Design review of a minibinder for a Clostridia HTH deoR-type domain-containing protein

Target sequence: MNDRQQQLISLLCQRRSDSIQNLAMELGVCERTIRRDIEELTLTYPIETVRGRYGGGVRMADWYFQDRPKLTPKQTALLKRLAIGLHGEDLDEMNRILTHFAS

Starting binder: MSSIERLIRILSKIGMALIKDKRIARRLIRKMRRSIKKYPKFRYDPAAHFINLVFEQKEKEEAAQ

Predicted structure:
Amino acid sequence: MNDRQQQLISLLCQRRSDSIQNLAMELGVCERTIRRDIEELTLTYPIETVRGRYGGGVRMADWYFQDRPKLTPKQTALLKRLAIGLHGEDLDEMNRILTHFAS
Amino acid sequence: MSSIERLIRILSKIGMALIKDKRIARRLIRKMRRSIKKYPKFRYDPAAHFINLVFEQKEKEEAAQ
């Protein structure tokens, strides 16, 4: 992944969406270059095309961020209280959630 | 039941348990389910996003009392 493609991921993570035209202008390349970059990046990142009035655009999926997601201590405590009422496969899955986000 | 379906089920229970306005809870659950099913290799990213939205909504509801 080249420096321009890294910038493109950073821009989409910050802005969530943009038009191909704006991305091309900001990164100093033609629109065809941005479309090609998006095609390649979509193989690895959850980037979606957005149809629109201005010839189309792209967005990063609402839940994808560059930072690793974490649960706060308040969120963790409340989920542990909910776990008290869970059994079997539901309890197992809640414990996997709690373990996944503990670090 | 698949691991994806188990994850969606428990996340749905969390949303329904914590949010009073069930229209909002169901909307958040529907969006979460679509995201996980569309991108199953990223399952925990939409899971964390969903949990954050549930807690934001819960806090809004508590502040409105």
């Amino acid at each position: 992944m080249n420096d321009r493609q890294q910038q493109l991921i950073s821009l989409l993570c910050q802005r969530r969406s943009d038009s191909i035209q704006n991305l091309a202008m900001e990164l100093g390349v033609c629109e065809r270059t941005i479309r090609r970059d998006i095609e390649e990046l979509t193989l690895t990142y959850p980037i979606e095309t957005v149809r629109g009035r201005y010839g189309g655009g792209v967005r990063m999926a609402d839940w994808y961020f560059q930072d690793r997601p974490k649960l706060t201590p308040k969120q963790t405590a409340l989920l542990k209280r909910l776990a008290i009422g869970l059994h079997g496969e539901d309890l197992d899955e809640m414990n996997r959630i709690l373990t996944h986000f503990a670090s | 039941m698949s691991s994806i379906e188990r994850l969606i089920r428990i996340l749905s229970k969390i949303g329904m348990a914590l949010i009073k306005d069930k229209r909002i809870a169901r909307r958040l659950i529907r969006k979460m389910r679509r995201s996980i099913k569309k991108y199953p290799k990223f399952r925990y990213d939409p899971a964390a996003h969903f949990i954050n939205l549930v807690f934001e909504q819960k806090e809004k509801e508590e502040a409105a009392q």

All structures and outcomes here come from computation, and none from experiment.

Round 1 pairs D45M with F55Q and scores far below the starting design, which remains the parent. Binder Asp45 originally lies against target Trp63, and binder Phe55 against target Gln75 and Leu78. The variant has no reliable predicted pose, so its contacts cannot show which replacement is responsible.

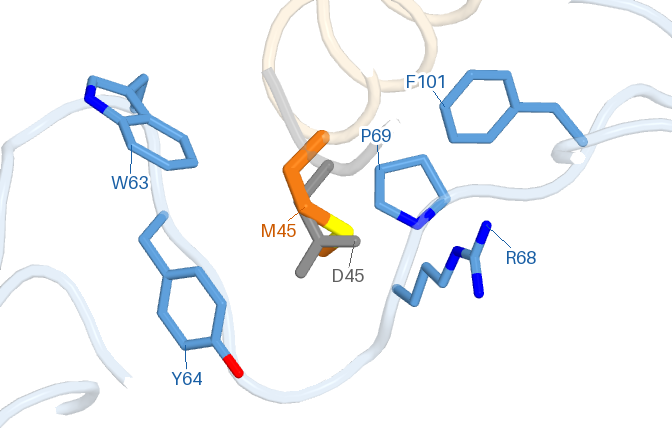
D45M near target Trp63, Tyr64 and Pro69, with the old side chain gray, the new one orange and target residues blue. In every panel, a dashed line is a polar contact in that particular model; only those that persist from model to model count as bonds in the text.

Round 2 tries D45E, which scores level with the parent and is not kept. The longer acid still meets target Trp63 and also reaches target Pro69, so the site appears to have room for an extra methylene without rewarding it.

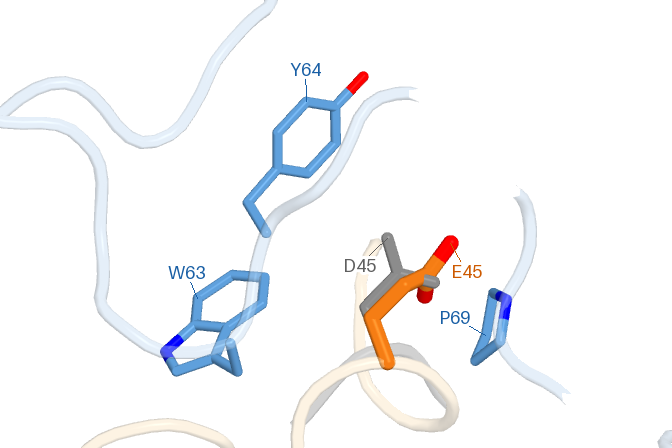
D45E with target Trp63, Tyr64 and Pro69.

In round 3, I10E and K41L together underperform the parent by a wide margin. Binder Ile10, in helix 1, packs against target Leu86, Asp90, Glu93 and Met94. Glutamate loses Leu86 and Met94 and brings its negative charge close to Asp90. That mismatch is the likelier cause, since the binder's loop residue Lys41 only grazes target Leu43 and Thr44 before leucine drops those contacts, but neither replacement is tested alone.

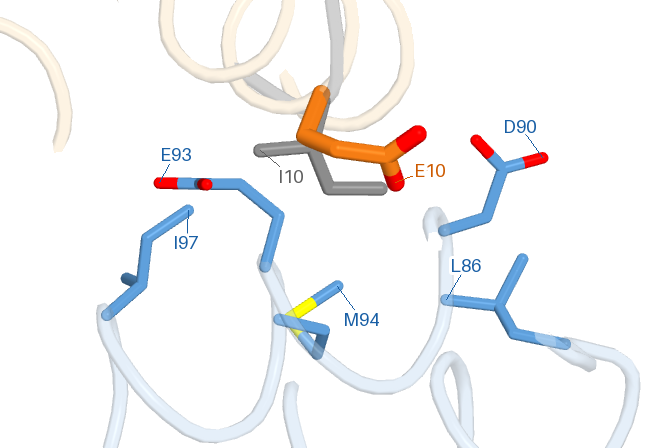
I10E among target Leu86, Asp90, Glu93 and Met94.

Round 4 combines I14G and L18K and scores far below the parent. Binder Ile14 and Leu18 cover a hydrophobic patch formed by target Leu78, Leu79, Leu82 and Met94. Glycine removes a side chain and lysine adds a charge there, either of which could be costly, but no dependable pose emerges to confirm it.

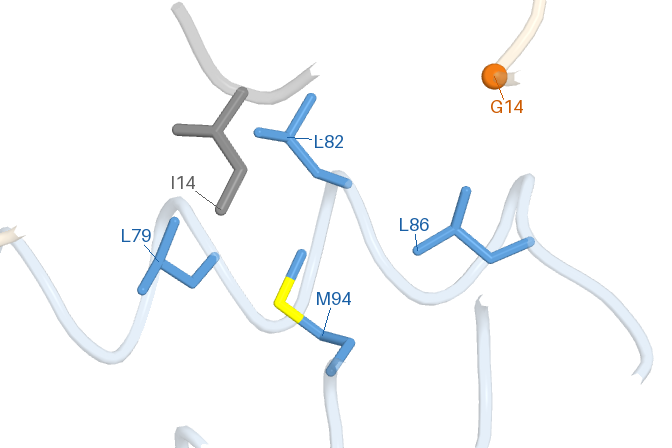
I14G, with the variant laid onto the earlier design's pose, near target Leu79, Leu82 and Met94.

With Y44L and F55L, round 5 underperforms the parent. Both replace aromatic rings in binder helix 3. Leu44 keeps target His100 but loses Phe101, while Leu55 keeps target Gln75 but loses Leu78. Reduced hydrophobic coverage may explain the decline, though the share of each site is unknown.

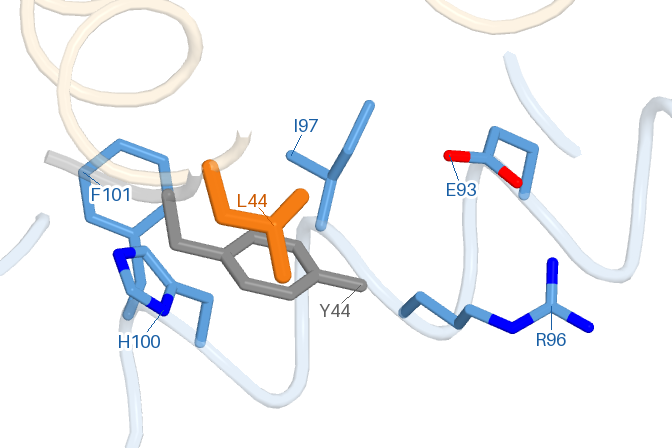
Y44L beside target His100 and Phe101.

Round 6 makes N52Q, which outperforms the parent and takes its place. Binder Asn52 hydrogen-bonds to target Gln75, whereas the glutamine has no consistent partner in this model. Elsewhere, binder Ile10 gains target Ile97 and binder Ala47 gains target Phe101. A small shift in seating may be the benefit, as the contacts at position 52 do not explain it.

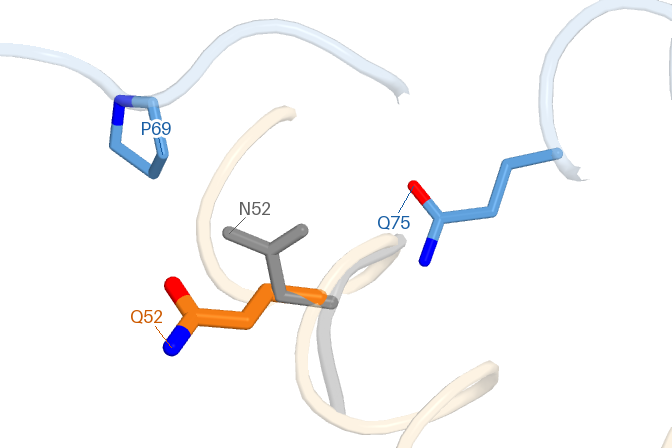
N52Q with target Pro69 and Gln75.

Round 7 introduces S35D and P46V, scores above the parent, and becomes the new parent. In binder helix 2, Asp35 still packs against target Trp63, but gives up the serine's hydrogen bond to it and sits near the like-charged target Asp62. Binder Val46 retains the proline's contact with Trp63, and binder His49 gains target Asp62. Removing proline may let the start of helix 3 settle differently, although the gain belongs to the pair.

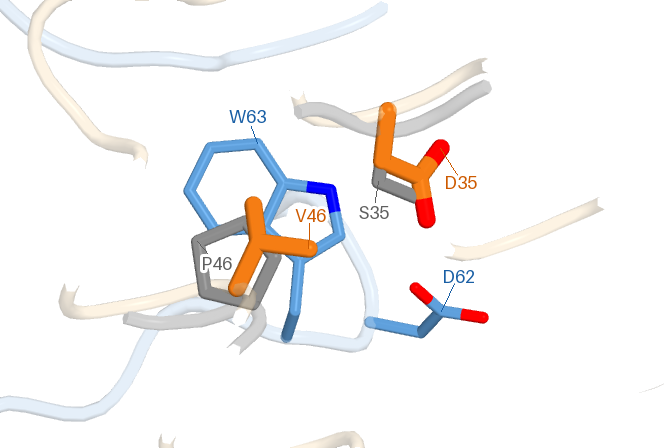
S35D and P46V beside target Asp62 and Trp63.

In round 8, Y44W with A48G outperforms the parent, and both are carried forward. Binder Tyr44 contacts target His100 and Phe101 and, in this parent, hydrogen-bonds to target Glu93. Tryptophan trades that bond for broader packing that adds target Arg96 and Ile97. Binder Gly48 only brushes target Pro69 and Phe101, where alanine rested on Arg68 and Phe101. The larger ring may help, or glycine may allow a closer approach; the two are not separated.

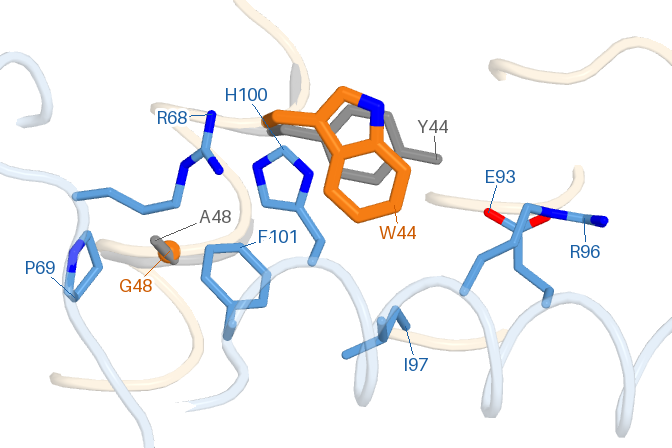
Y44W and A48G with target Pro69, Arg96, Ile97, His100 and Phe101.

Round 9, A17E plus D35A, scores about even with the parent, which stays. Binder position 17 still touches target Leu82, and position 35 still touches target Trp63. Alanine removes the like-charge pairing with target Asp62, but binder Lys31 and His49 lose their polar bonds to that residue. An acid at 35 therefore seems dispensable.

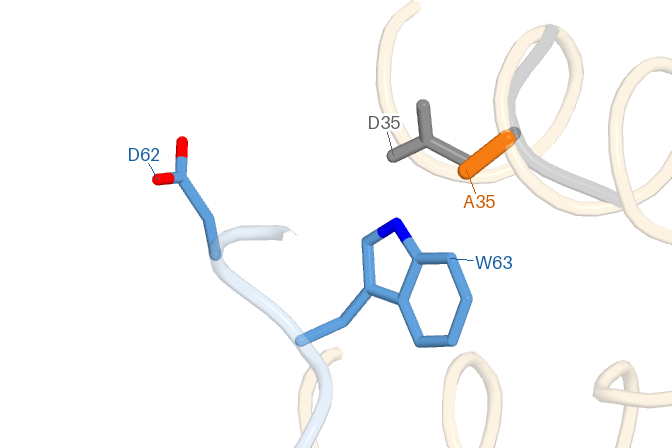
D35A next to target Asp62 and Trp63.

V46I, in round 10, scores on a par with the parent and is set aside. Both branched side chains pack against target Trp63, and the added carbon finds no new partner.

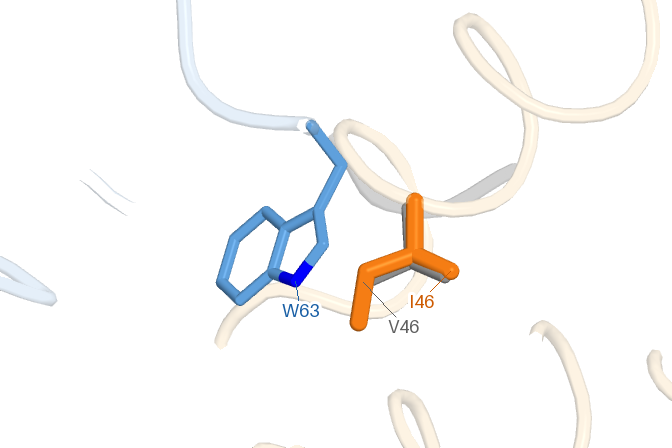
V46I against target Trp63.

Round 11 tests R6F with Q52M and again matches the parent without displacing it. Binder Phe6 keeps the arginine's packing against target Glu89 and Glu93, shedding both a salt bridge to Glu93 and a possible repulsion from target Arg96, which may offset each other. Binder Met52 lacks the contact that Gln52 makes with target Pro69 in this parent. Neither position seems to need its polar group.

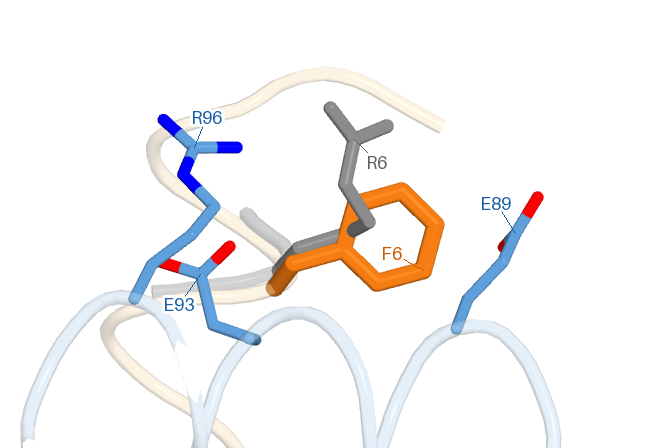
R6F near target Glu89, Glu93 and Arg96.

Round 12 makes F42V alone and scores far below the parent. Phe42, in the binder loop before helix 3, lies across target Pro46, Trp63 and Tyr64. Valine keeps the two aromatic partners but exchanges Pro46 for target Tyr45. Binder Tyr39 also loses its hydrogen bond to target Glu48, and binder Lys31 its salt bridge to target Asp62. The phenyl ring probably fills this site and positions its neighbors in a way that a short, branched side chain cannot.

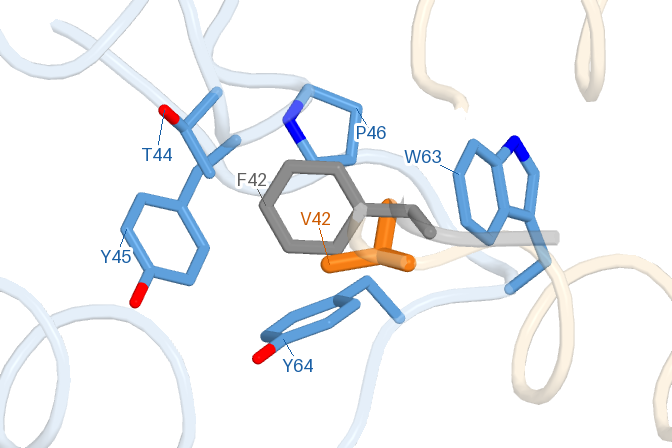
F42V among target Tyr45, Pro46, Trp63 and Tyr64.

For round 13, R9K and W44K leave the score essentially unchanged, and the parent stands. Binder Lys9 preserves the salt bridge to target Asp90. Binder Lys44 retains only target His100, while binder Arg6 switches its salt bridging from target Glu93 to Glu89 and Asp90. Those pairings may compensate, but the result cautions against crediting tryptophan alone for round 8.

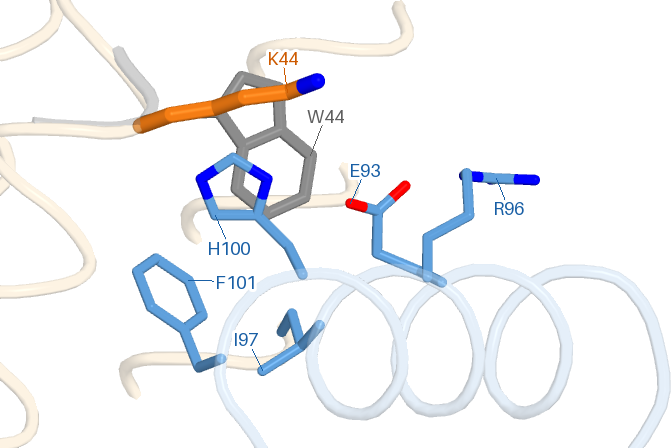
W44K with target Arg96, Ile97, His100 and Phe101.

Round 14 joins K41Q to A47W and underperforms the parent heavily. Binder Gln41 loses the lysine's faint contacts with target Leu43 and Thr44. Binder Trp47 adds target Ile97 to the alanine's contact with target Phe101. Crowding by the bulky ring is plausible, but the contacts do not show it, and the loss of Lys41 may contribute.

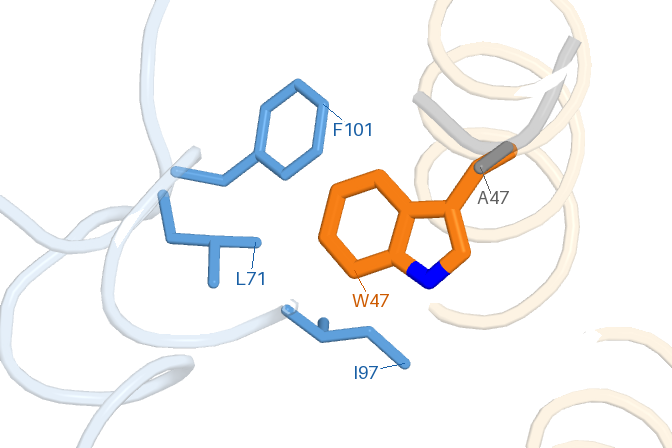
A47W near target Leu71, Ile97 and Phe101.

In round 15, I14L and V46I score level with the parent and are not adopted. Binder Leu14 meets target Leu79 and Met94 just as isoleucine does, and binder Ile46 again rests on target Trp63. Similar hydrophobic side chains appear interchangeable at these sites.

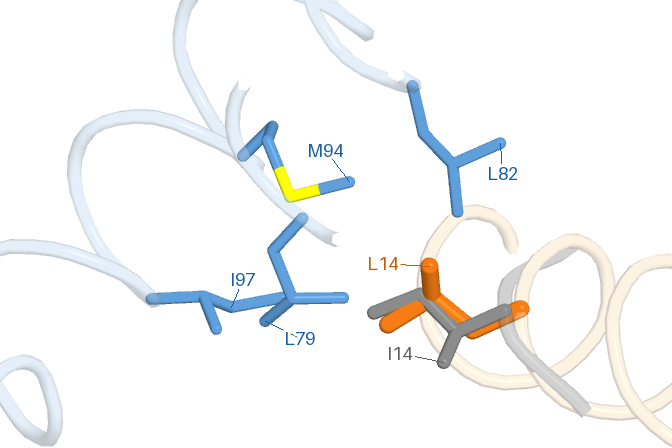
I14L beside target Leu79, Leu82 and Met94.

Round 16 couples F42V with D45R and scores well below the parent. Binder Val42 again misses target Pro46. Binder Arg45 keeps the aspartate's packing on target Trp63 and Tyr64 and adds hydrogen bonds to the backbone of target Phe65 and Gln66. These do not rescue the design, and since F42V alone causes a large drop, the arginine's own effect is unclear.

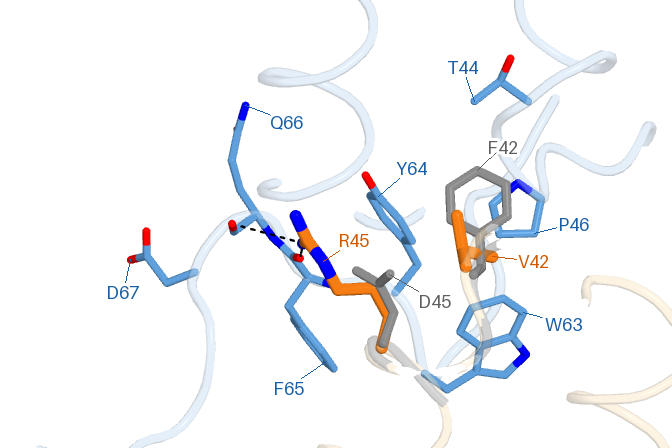
F42V and D45R with target Pro46, Trp63, Tyr64, Phe65 and Gln66.

Y39F with F42V, in round 17, also underperforms by a large margin. Binder Phe39 keeps target Pro46 and Trp63 and adds target Tyr45, but lacks the hydroxyl that bonds to target Glu48. Binder Val42 shifts from Pro46 to Tyr45 as in round 12, which could account for the result by itself.

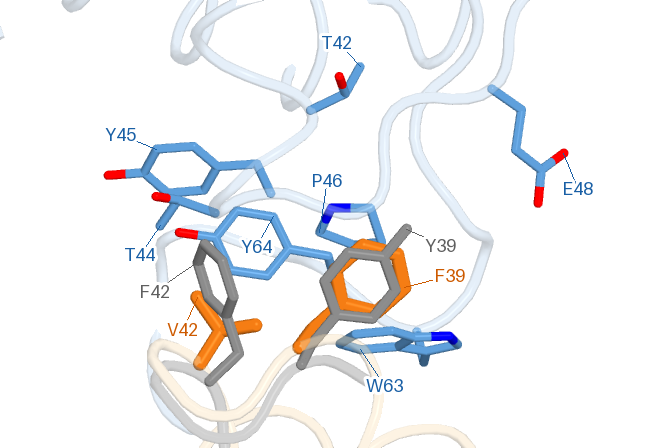
F42V and Y39F with target Tyr45, Pro46, Glu48, Trp63 and Tyr64.

Round 18 brings Y39R and V46K and scores far below the parent. Binder Arg39 forms a salt bridge with target Glu48 and still touches target Trp63, but loses the tyrosine's packing on target Pro46. Binder Lys46 stays against Trp63, while binder Asp35 loses that contact. Charged, flexible side chains may cover this ring-rich surface poorly, though either replacement could dominate.

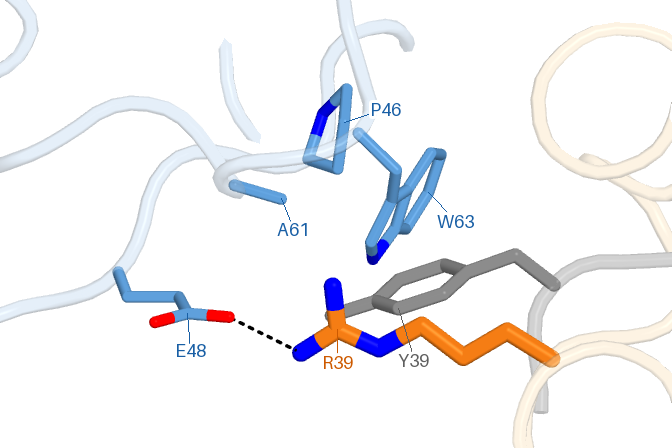
Y39R near target Pro46, Glu48 and Trp63.

The best design is the round 8 parent, carrying S35D, Y44W, P46V, A48G and N52Q. It scores far above the start and has a confidently predicted interface.

Final binder: MSSIERLIRILSKIGMALIKDKRIARRLIRKMRRDIKKYPKFRWDVAGHFIQLVFEQKEKEEAAQ

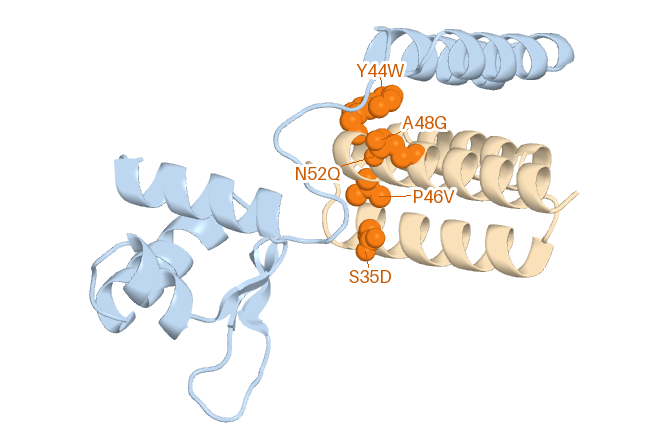
The final complex, with the target pale blue, the binder pale orange and side chains that differ from the start shown as orange spheres.

The predictions favor covering two regions of this target. At target Pro46, Trp63 and Tyr64, binder Phe42 has the clearest support of any residue. It is best accompanied by Tyr39, which also bonds to target Glu48, by valine or isoleucine at binder position 46, and by an acid at 45. Large drops accompany every variant in which binder position 39 or 42 loses its contact with target Pro46.

Along the target helices bearing Leu78, Leu79, Leu82, Met94, Ile97 and Phe101, the predictions favor hydrophobic side chains at binder positions 10, 14, 18 and 55, with small residues at 47 and 48, although this evidence comes from paired replacements. Glutamine outperforms asparagine at binder position 52, and tryptophan suits 44 without being essential. Either arginine or lysine at binder position 9 pairs with target Asp90, while positions 6, 17 and 35 appear tolerant.

The changes to avoid are shrinking binder Phe42 to valine and, less certainly, placing an acid at 10, stripping the hydrophobic side chains from 14 and 18, or adding bulk at 47. New salt bridges and hydrogen bonds do not reliably make up for lost packing in these models.